The target was a putative pterin-4-alpha-carbinolamine dehydratase from Actinomycetota.

Target sequence: MAVLSNDQVDAALPNLPGWERAAGALRRSVKFPTFLDGIDAVRRVAEFAEEKDHHPDIDIRWRTVTFALVTHAAGGITEKDVQMAEEINRILSD

Starting antibody Fv, with heavy (HC) and light (LC) chains each numbered sequentially: VH: EVQLVESGGGLVKPGGSLKLSCAASGFTLSSHPMSWVRQTPEKRLELVAHINQDGDKKYYPDTVKGRFTISRDNAKNTLYLQMSSLKSEDTAMYYCTRGLRTTNLFIYWGQGTTLTVSS VL: DIVMTQSHKFMSTSVGDRVSITCKASQDLIGLLAWYQQRPGQSPKLLIYSAMSRDTGVPDRFTGSGSGTDFTFTISSVQAEDLAVYYCQQTLVDPRTFGGGTKLEIK

Predicted complex (target, then binder):
Amino acid sequence: MAVLSNDQVDAALPNLPGWERAAGALRRSVKFPTFLDGIDAVRRVAEFAEEKDHHPDIDIRWRTVTFALVTHAAGGITEKDVQMAEEINRILSD
Amino acid sequence: EVQLVESGGGLVKPGGSLKLSCAASGFTLSSHPMSWVRQTPEKRLELVAHINQDGDKKYYPDTVKGRFTISRDNAKNTLYLQMSSLKSEDTAMYYCTRGLRTTNLFIYWGQGTTLTVSS
Amino acid sequence: DIVMTQSHKFMSTSVGDRVSITCKASQDLIGLLAWYQQRPGQSPKLLIYSAMSRDTGVPDRFTGSGSGTDFTFTISSVQAEDLAVYYCQQTLVDPRTFGGGTKLEIK
């Protein structure tokens, strides 16, 4: 599994709305209408992450949830992180 | 339920013009990125126009740039494709498609409307 | 523009068979690849996105795999209703381009 260059990650960002490259990871923050909406989104993301055995870092601050994606075993962002970012966007669009 | 219904196709001579319409229901058209995708008689699929949800960014491939214009009428919840200087290679089935607000996939497709450009 | 190549325009199979359709991109897609099904007389339908994720309601027999420039769409046990043309599409950059399609015929 190859670590993506910064240029490769940046090339994917236009097709990953809401995501940015930050601190060596793909990062997206979402503010939900209610705290429980955020928890439900986290649960749905967690179910998919468990199925794929690839998990985001998730930070929950009241109604704001931040997802961060990096492949720790590879030491950087891989295409698994890009694919998970697209899936999180699909889940959040539901 | 999300529905997209294209209309306005027909037979046009080379050099002519035609405007396609796509009536949307089950969602607010201005809240989503929208596209026109065509399928040639050889069954090749090709993006021909895209408009983002805010309506301020439009994309056209070089094959149609300058000849095709995507637009929308939010009050009628309708997407348009204005086509001019039509060529025989523009003959195709034209599909209206919708993505999700946060993805650029072609998720919802209409049934299509046929444009034939011939003498 | 990224060129998407499906080397087989036609494939014949039988109900119950396993079939795989290939797609090659002219550059690394970093996993941003979709597959569409178009049954006779119908518009295309999204089946797979992000190379391997099934869209809502897509049966488990449809799978996607691959990375980089080489991708595969597999039907594990073909059903009669799977008669269709299958298209790959890169979703990395505009214009989001399609492969030429592979028509699956059921004997």
């Amino acid at each position: 599994m190859a670590v993506l260059s910064n240029d490769q990650v940046d090339a994917a960002l236009p097709n990953l709305p809401g995501w940015e490259r930050a601190a060596g990871a793909l990062r997206r923050s979402v503010k939900f209408p209610t705290f429980l909406d955020g928890i439900d989104a986290v649960r749905r993301v967690a179910e998919f992450a468990e199925e794929k055995d690839h998990h985001p870092d998730i930070d929950i601050r009241w109604r704001t949830v931040t997802f961060a994606l990096v492949t720790h075993a590879a030491g950087g962002i891989t295409e698994k992180d890009v694919q998970m970012a697209e899936e999180i966007n699909r889940i959040l669009s539901d | 339920e999300v529905q997209l219904v294209e209309s306005g196709g027909g037979l046009v001579k080379p050099g002519g013009s035609l405007k396609l319409s796509c009536a949307a229901s089950g969602f607010t058209l201005s809240s989503h990125p929208m596209s026109w995708v065509r399928q040639t008689p050889e069954k090749r699929l090709e993006l021909v126009a895209h408009i983002n949800q805010d309506g301020d960014k439009k994309y056209y491939p070089d094959t149609v740039k300058g000849r095709f214009t995507i637009s929308r009428d939010n009050a009628k919840n309708t997407l348009y494709l204005q086509m001019s200087s039509l060529k025989s290679e523009d003959t195709a089935m034209y599909y209206c498609t919708r993505g999700l607000r946060t993805t650029n996939l072609f998720i919802y497709w209409g049934q299509g409307t046929t444009l034939t450009v011939s003498s | 523009d990224i060129v998407m190549t499906q080397s087989h325009k036609f494939m014949s199979t039988s109900v119950g068979d396993r079939v795989s359709i290939t797609c090659k991109a002219s550059q690394d897609l970093i996993g941003l690849l979709a597959w569409y099904q178009q049954r006779p007389g119908q518009s295309p339908k999204l089946l797979i996105y992000s190379a391997m994720s099934r869209d809502t309601g897509v049966p488990d027999r449809f799978t996607g795999s691959g990375s980089g420039t080489d991708f595969t769409f597999t039907i594990s046990s073909v059903q009669a209703e799977d008669l269709a043309v299958y298209y790959c599409q890169q979703t990395l950059v505009d214009p989001r381009t399609f492969g030429g399609g592979t028509k699956l015929e059921i004997k």

All structures and binding effects described here were predicted by computation, not measured.

Design 1 changed LC Ile30 to Phe in CDR-L1, where the isoleucine rested against target Leu4 and Gln8. The predicted verdict was an impaired binder, so the starting antibody remained the reference. The variant could not be placed reliably on the target; the ring may have been too bulky for this spot.

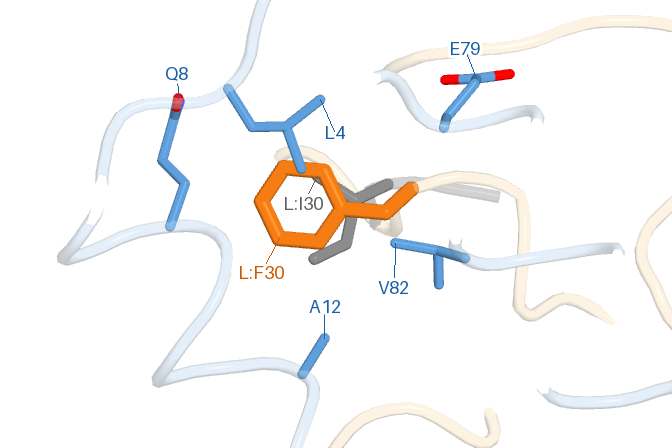
LC Ile30 to Phe near target Leu4, Gln8 and Val82, with the old side chain gray, the new one orange and target residues blue. Throughout, dashed lines are the polar contacts of just the one model drawn; the discussion ignores those that don't recur across predictions.

Design 2 combined LC Ser53 to Phe in CDR-L2 with LC Thr91 to Ile in CDR-L3. The serine grazed target Phe48 and Glu87, and the threonine's backbone hydrogen-bonded to target Asn15. Per the model, the pair probably left affinity unchanged, and it was not kept. The ring packed against target Phe48, Lys52, Gln83 and Glu87 while the backbone bond survived, so extra contact brought no net benefit.

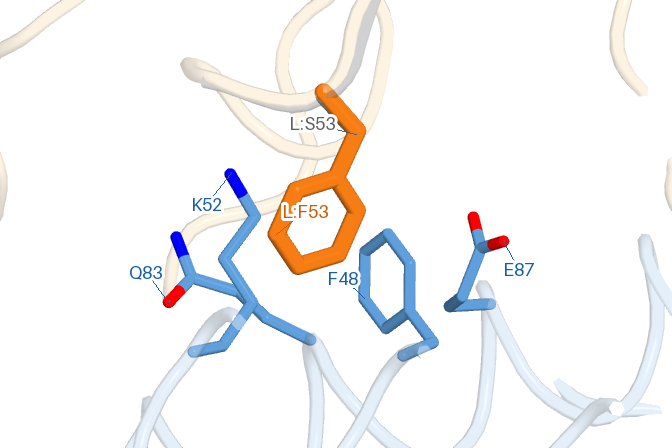
LC Ser53 to Phe with target Phe48, Lys52, Gln83 and Glu87.

Design 3 paired HC Leu100 to Tyr in CDR-H3 with LC Val93 to Asn in CDR-L3. The leucine lay against target Arg90 and Ser93, and the valine brushed target Ala11 and Asn15. Built from the reference, this was the weaker predicted binder. No dependable binding pose emerged, and neither mutation could be blamed alone.

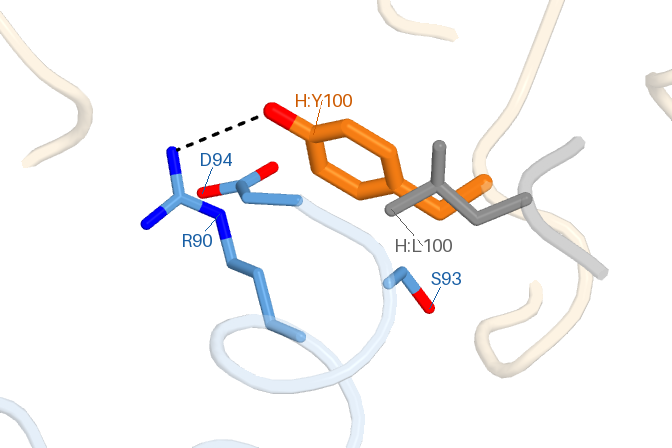
HC Leu100 to Tyr with target Arg90, Ser93 and Asp94.

Design 4 changed LC Leu92 to Tyr in CDR-L3. The leucine touched target Ala12 and bonded through its backbone to Asn15. The computed verdict was a greatly improved binder, which became the reference. Tyrosine kept that bond, spread across target Gln8, Ala11 and Ala12, and hydrogen-bonded to the Gln8 backbone. The small alanines probably left a shallow helical surface suited to a flat ring. Elsewhere, HC Asn104 gained a bond to the target Pro14 backbone, LC Ser53 bonded to target Glu87, and HC Ile107 met target Arg90.

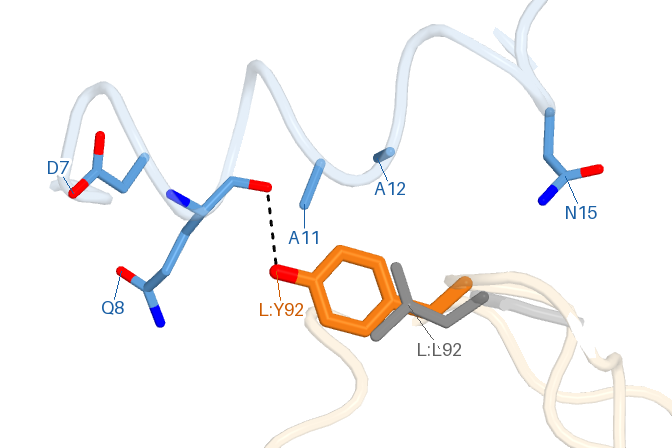
LC Leu92 to Tyr with target Gln8, Ala11, Ala12 and Asn15.

Design 5 changed LC Ile30 to Val, where the isoleucine now contacted target Leu4, Gln8 and Val82. The model suggested no real change in affinity, and the reference stayed. Valine retained only Leu4, while HC Leu105 gained packing against target Glu86. The site apparently accepted a smaller branched residue more readily than a ring.

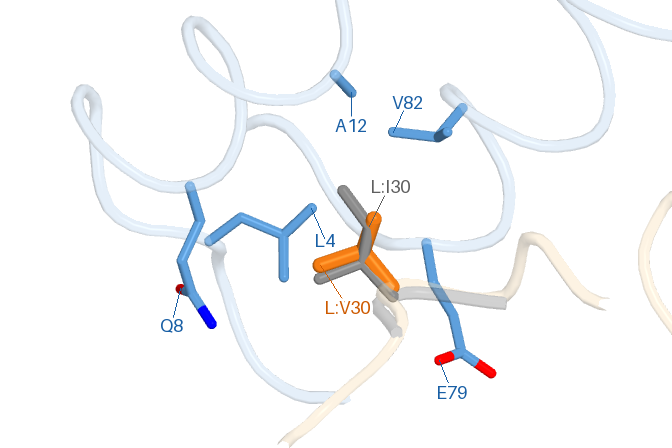
LC Ile30 to Val with target Leu4, Gln8 and Val82.

Design 6 changed LC Arg96 to Met in CDR-L3, where the arginine only skimmed target Asn15. The variant was predicted to be neither stronger nor weaker and was set aside. Methionine packed against Asn15, amid gains and losses elsewhere, suggesting that the positive charge was dispensable.

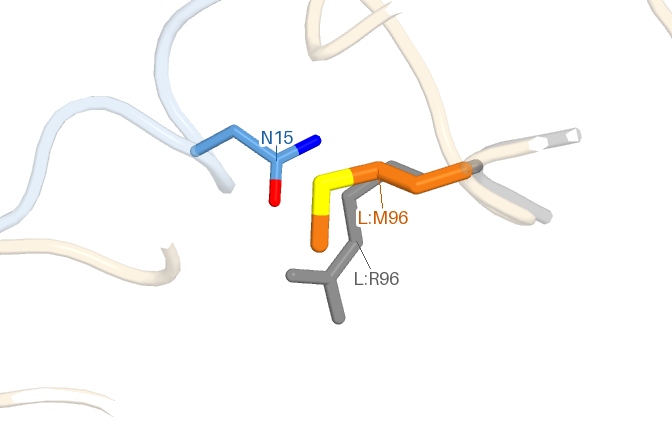
LC Arg96 to Met with target Asn15.

Design 7 combined LC Asp28 to Asn in CDR-L1 with LC Asp94 to His in CDR-L3. The former aspartate sat near the like-charged target Glu79, and the latter grazed target Asn15. The predicted verdict was an impaired binder. Asparagine only brushed target Gln8, histidine stayed marginal, and HC Ile107 lost its packing on target Arg90. Removing an apparent repulsion did not rescue the pair, and the contacts gave no clear cause.

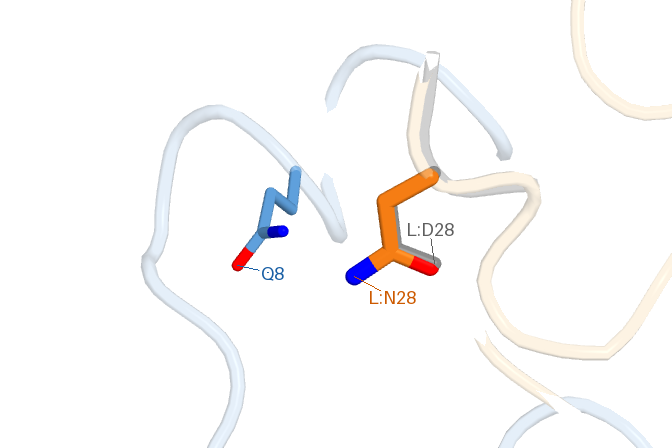
LC Asp28 to Asn with target Gln8.

Design 8 changed LC Ile30 to Met and LC Leu32 to Lys in CDR-L1. The isoleucine covered target Leu4, Gln8 and Val82, and the leucine met Val82 and Glu86. Per the model, the pair probably lowered affinity sharply. No reliable pose was found. A charge against hydrophobic Val82 was a plausible cause, although lysine was never tested alone.

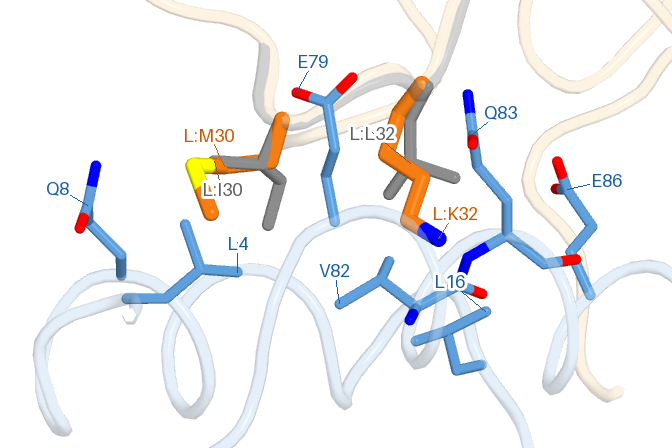
LC Leu32 to Lys and LC Ile30 to Met, laid onto the reference pose, with target Leu4, Gln8, Val82 and Glu86.

Design 9 changed LC Asp94 to Asn, at the fringe of target Asn15. It was modelled as neither stronger nor weaker than the reference, which stayed. Asparagine remained just as peripheral. New bonds from HC Arg101 and HC Thr102 to target Ser93 may have offset contacts lost at target Glu87 and Arg90.

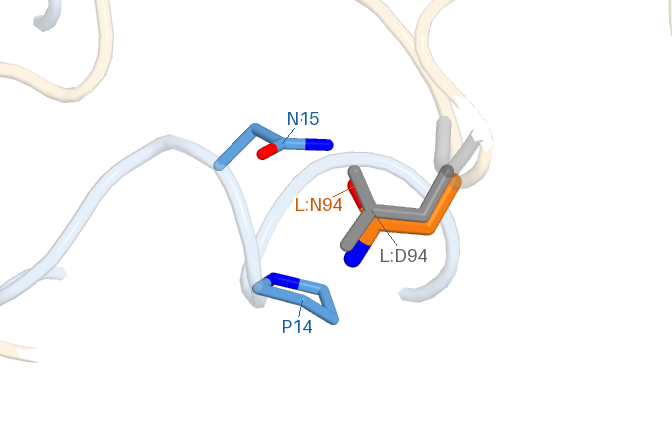
LC Asp94 to Asn with target Pro14 and Asn15.

Design 10 changed LC Tyr49 to Leu. This framework tyrosine lay against target Glu86, Glu87 and Arg90 and hydrogen-bonded to Glu87. The computed verdict was an impaired binder. Leucine still touched Glu87 and Arg90 but lost the bond and the Glu86 contact. This charged patch probably suited tyrosine's reach and polar tip.

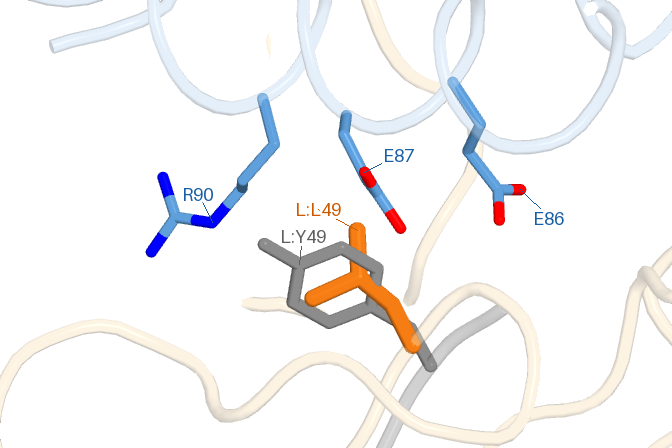
LC Tyr49 to Leu with target Glu86, Glu87 and Arg90.

Design 11 paired HC Thr102 to Tyr in CDR-H3 with LC Asp55 to Glu in CDR-L2. The threonine contacted target Arg28 and Asn89, hydrogen-bonding to the latter, and the aspartate formed a salt bridge with target Arg90. Per the model, the pair probably boosted affinity, and both mutations entered the reference. Tyrosine extended the packing to target Leu92 and Ser93, with backbone bonds to Asn89 and Ser93, while glutamate kept the bridge. HC Arg101 gained contact with target Ser93 and LC Tyr49 bonded to target Arg90, though some other contacts lapsed. Broader coverage of the target's last helix may have helped, but neither mutation was isolated.

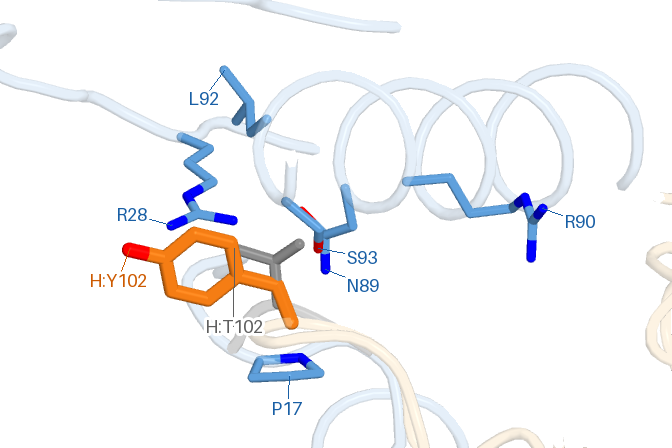
HC Thr102 to Tyr with target Arg28, Asn89, Leu92 and Ser93.

Design 12 changed LC Tyr92 to Arg, replacing the ring over target Gln8, Ala11 and Ala12. Against the new reference, it was by far the weaker predicted binder. Arginine kept only the Ala12 contact and the backbone bond to target Asn15. A flexible, charged chain was apparently a poor substitute for a flat face.

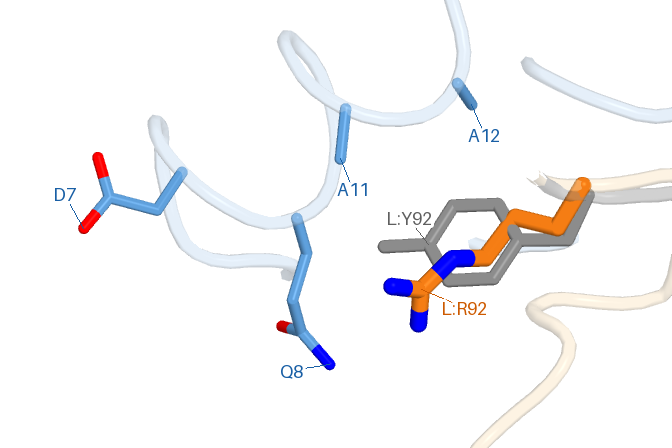
LC Tyr92 to Arg with target Asp7, Gln8, Ala11 and Ala12.

Design 13 changed LC Tyr92 to Phe, removing the hydroxyl that bonded to the target Gln8 backbone. The predicted verdict was an equivalent binder, and tyrosine stayed. Phenylalanine still covered target Gln8, Ala11 and Ala12 without the bonds to Gln8 or Asn15, implying that aromatic packing supplied most of tyrosine's benefit.

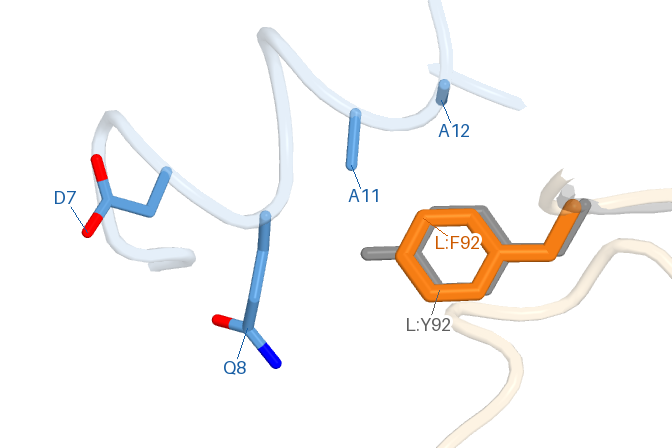
LC Tyr92 to Phe with target Asp7, Gln8, Ala11 and Ala12.

Design 14 combined HC Ile107 to Val in CDR-H3 with LC Asp94 to Glu. The old residues lightly touched target Arg90 and Asn15, respectively. Per the model, affinity probably did not shift, and neither mutation was kept. Valine made no lasting contact, glutamate stayed marginal, and LC Thr56 replaced LC Tyr49 in bonding to target Arg90. Such conservative changes at the rim seemed to matter little.

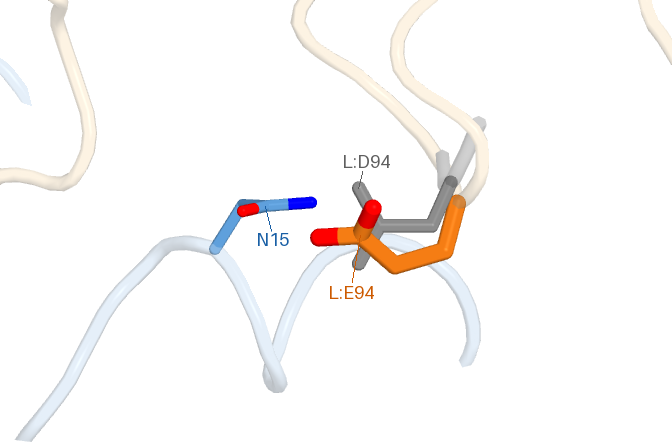
LC Asp94 to Glu with target Asn15.

Design 15 paired HC Arg101 to His in CDR-H3 with LC Glu55 to Gln. The arginine leaned on target Ser93, and the glutamate was salt-bridged to target Arg90. The variant was computed to be neither stronger nor weaker, leaving the reference in place. Histidine preserved the packing and glutamine hydrogen-bonded to Arg90, suggesting that a neutral polar partner could serve there.

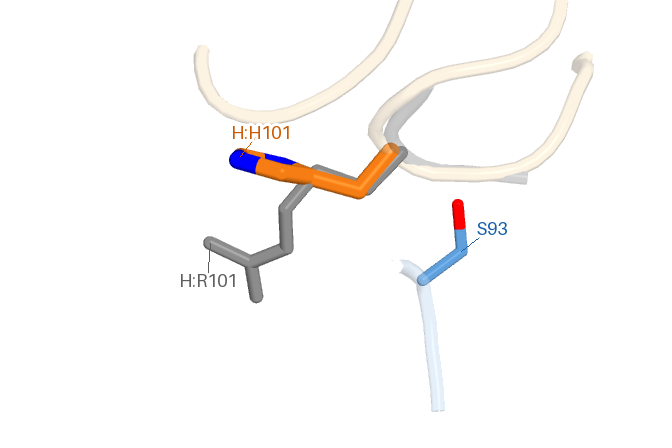
HC Arg101 to His with target Ser93.

Design 16 changed LC Arg96 to Thr, where the arginine scarcely reached target Asn15. The predicted verdict was a severely impaired binder. Threonine had no persistent target contact, while LC Asp94 gained a bond to target Asn15, so the contacts did not explain the large drop. Since methionine was tolerated, a long side chain may have supported the neighboring loops.

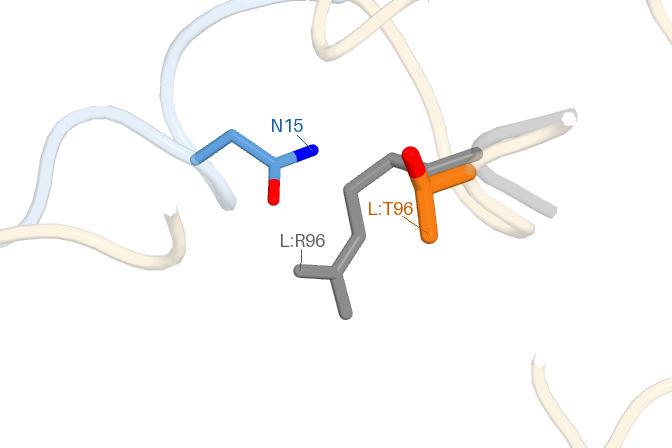
LC Arg96 to Thr with target Asn15.

Design 17 combined HC Asn104 to Pro in CDR-H3 with LC Arg96 to Gln. The asparagine hydrogen-bonded to target Asn15, which the arginine grazed. Per the model, the pair probably lowered affinity. Proline merely packed against Asn15, while glutamine and LC Asp94 bonded to it. Losing the original bond or constraining the loop may have outweighed those gains, but glutamine could also have contributed.

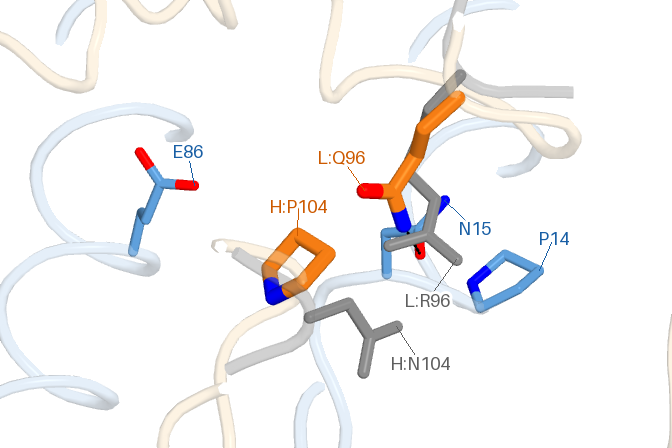
HC Asn104 to Pro and LC Arg96 to Gln with target Pro14, Asn15 and Glu86.

Design 18 paired LC Ser50 to Arg in CDR-L2 with LC Tyr92 to Gly. The serine hydrogen-bonded to target Gln83 and Glu86, and the tyrosine covered target Gln8, Ala11 and Ala12. The variant was predicted to bind much more weakly than the reference. It had no trustworthy pose. Losing the ring was probably costly, and arginine may have crowded the serine's site, but the effects were not separated.

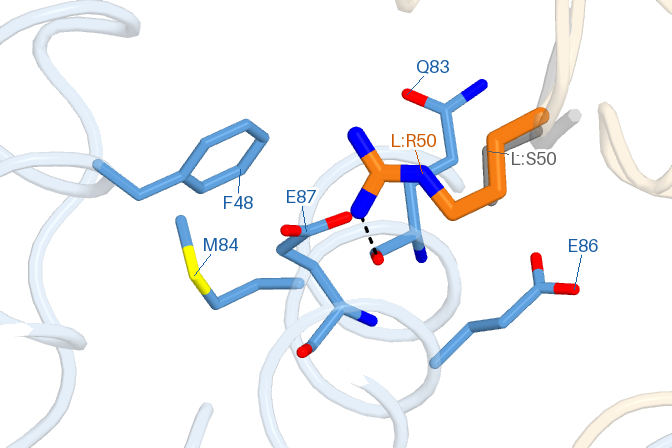
LC Ser50 to Arg with target Phe48, Gln83, Glu86 and Glu87.

Design 11 was the best overall, carrying LC Leu92 to Tyr, HC Thr102 to Tyr and LC Asp55 to Glu. Its interface was confidently modelled, and its predicted binding was far better than the starting antibody's.

Final sequence: VH: EVQLVESGGGLVKPGGSLKLSCAASGFTLSSHPMSWVRQTPEKRLELVAHINQDGDKKYYPDTVKGRFTISRDNAKNTLYLQMSSLKSEDTAMYYCTRGLRYTNLFIYWGQGTTLTVSS VL: DIVMTQSHKFMSTSVGDRVSITCKASQDLIGLLAWYQQRPGQSPKLLIYSAMSRETGVPDRFTGSGSGTDFTFTISSVQAEDLAVYYCQQTYVDPRTFGGGTKLEIK

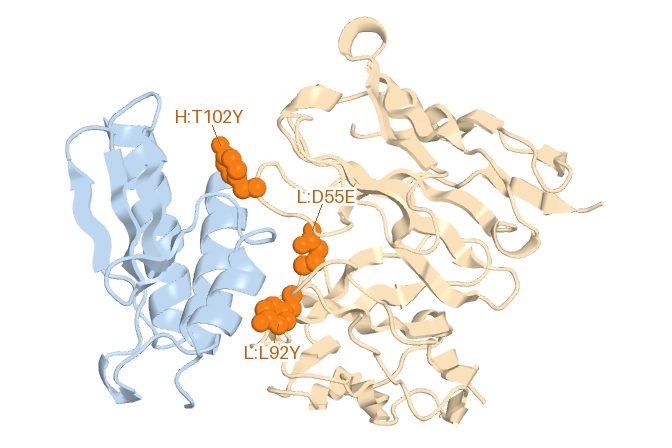
The final complex, with the target pale blue, the binder pale orange and side chains that differ from the start as orange spheres.

The predictions most clearly favored an aromatic residue at LC 92, Tyr or Phe, over target Gln8, Ala11 and Ala12. Along the target's last helix, they favored LC Tyr49 against target Glu87 and Arg90, and HC Tyr102 together with an acidic or polar partner for Arg90 at LC 55. They also preferred Ile or Val at LC 30 and a long side chain, Arg or Met, at LC 96. Paired mutations gave more tentative support for keeping hydrophobic LC Leu32 and HC Leu100, small LC Ser50, and HC Asn104 as a partner for target Asn15. The predictions argued against Phe at LC 30, Leu at LC 49, Arg at LC 92 and Thr at LC 96, and against assuming that an added contact means stronger binding.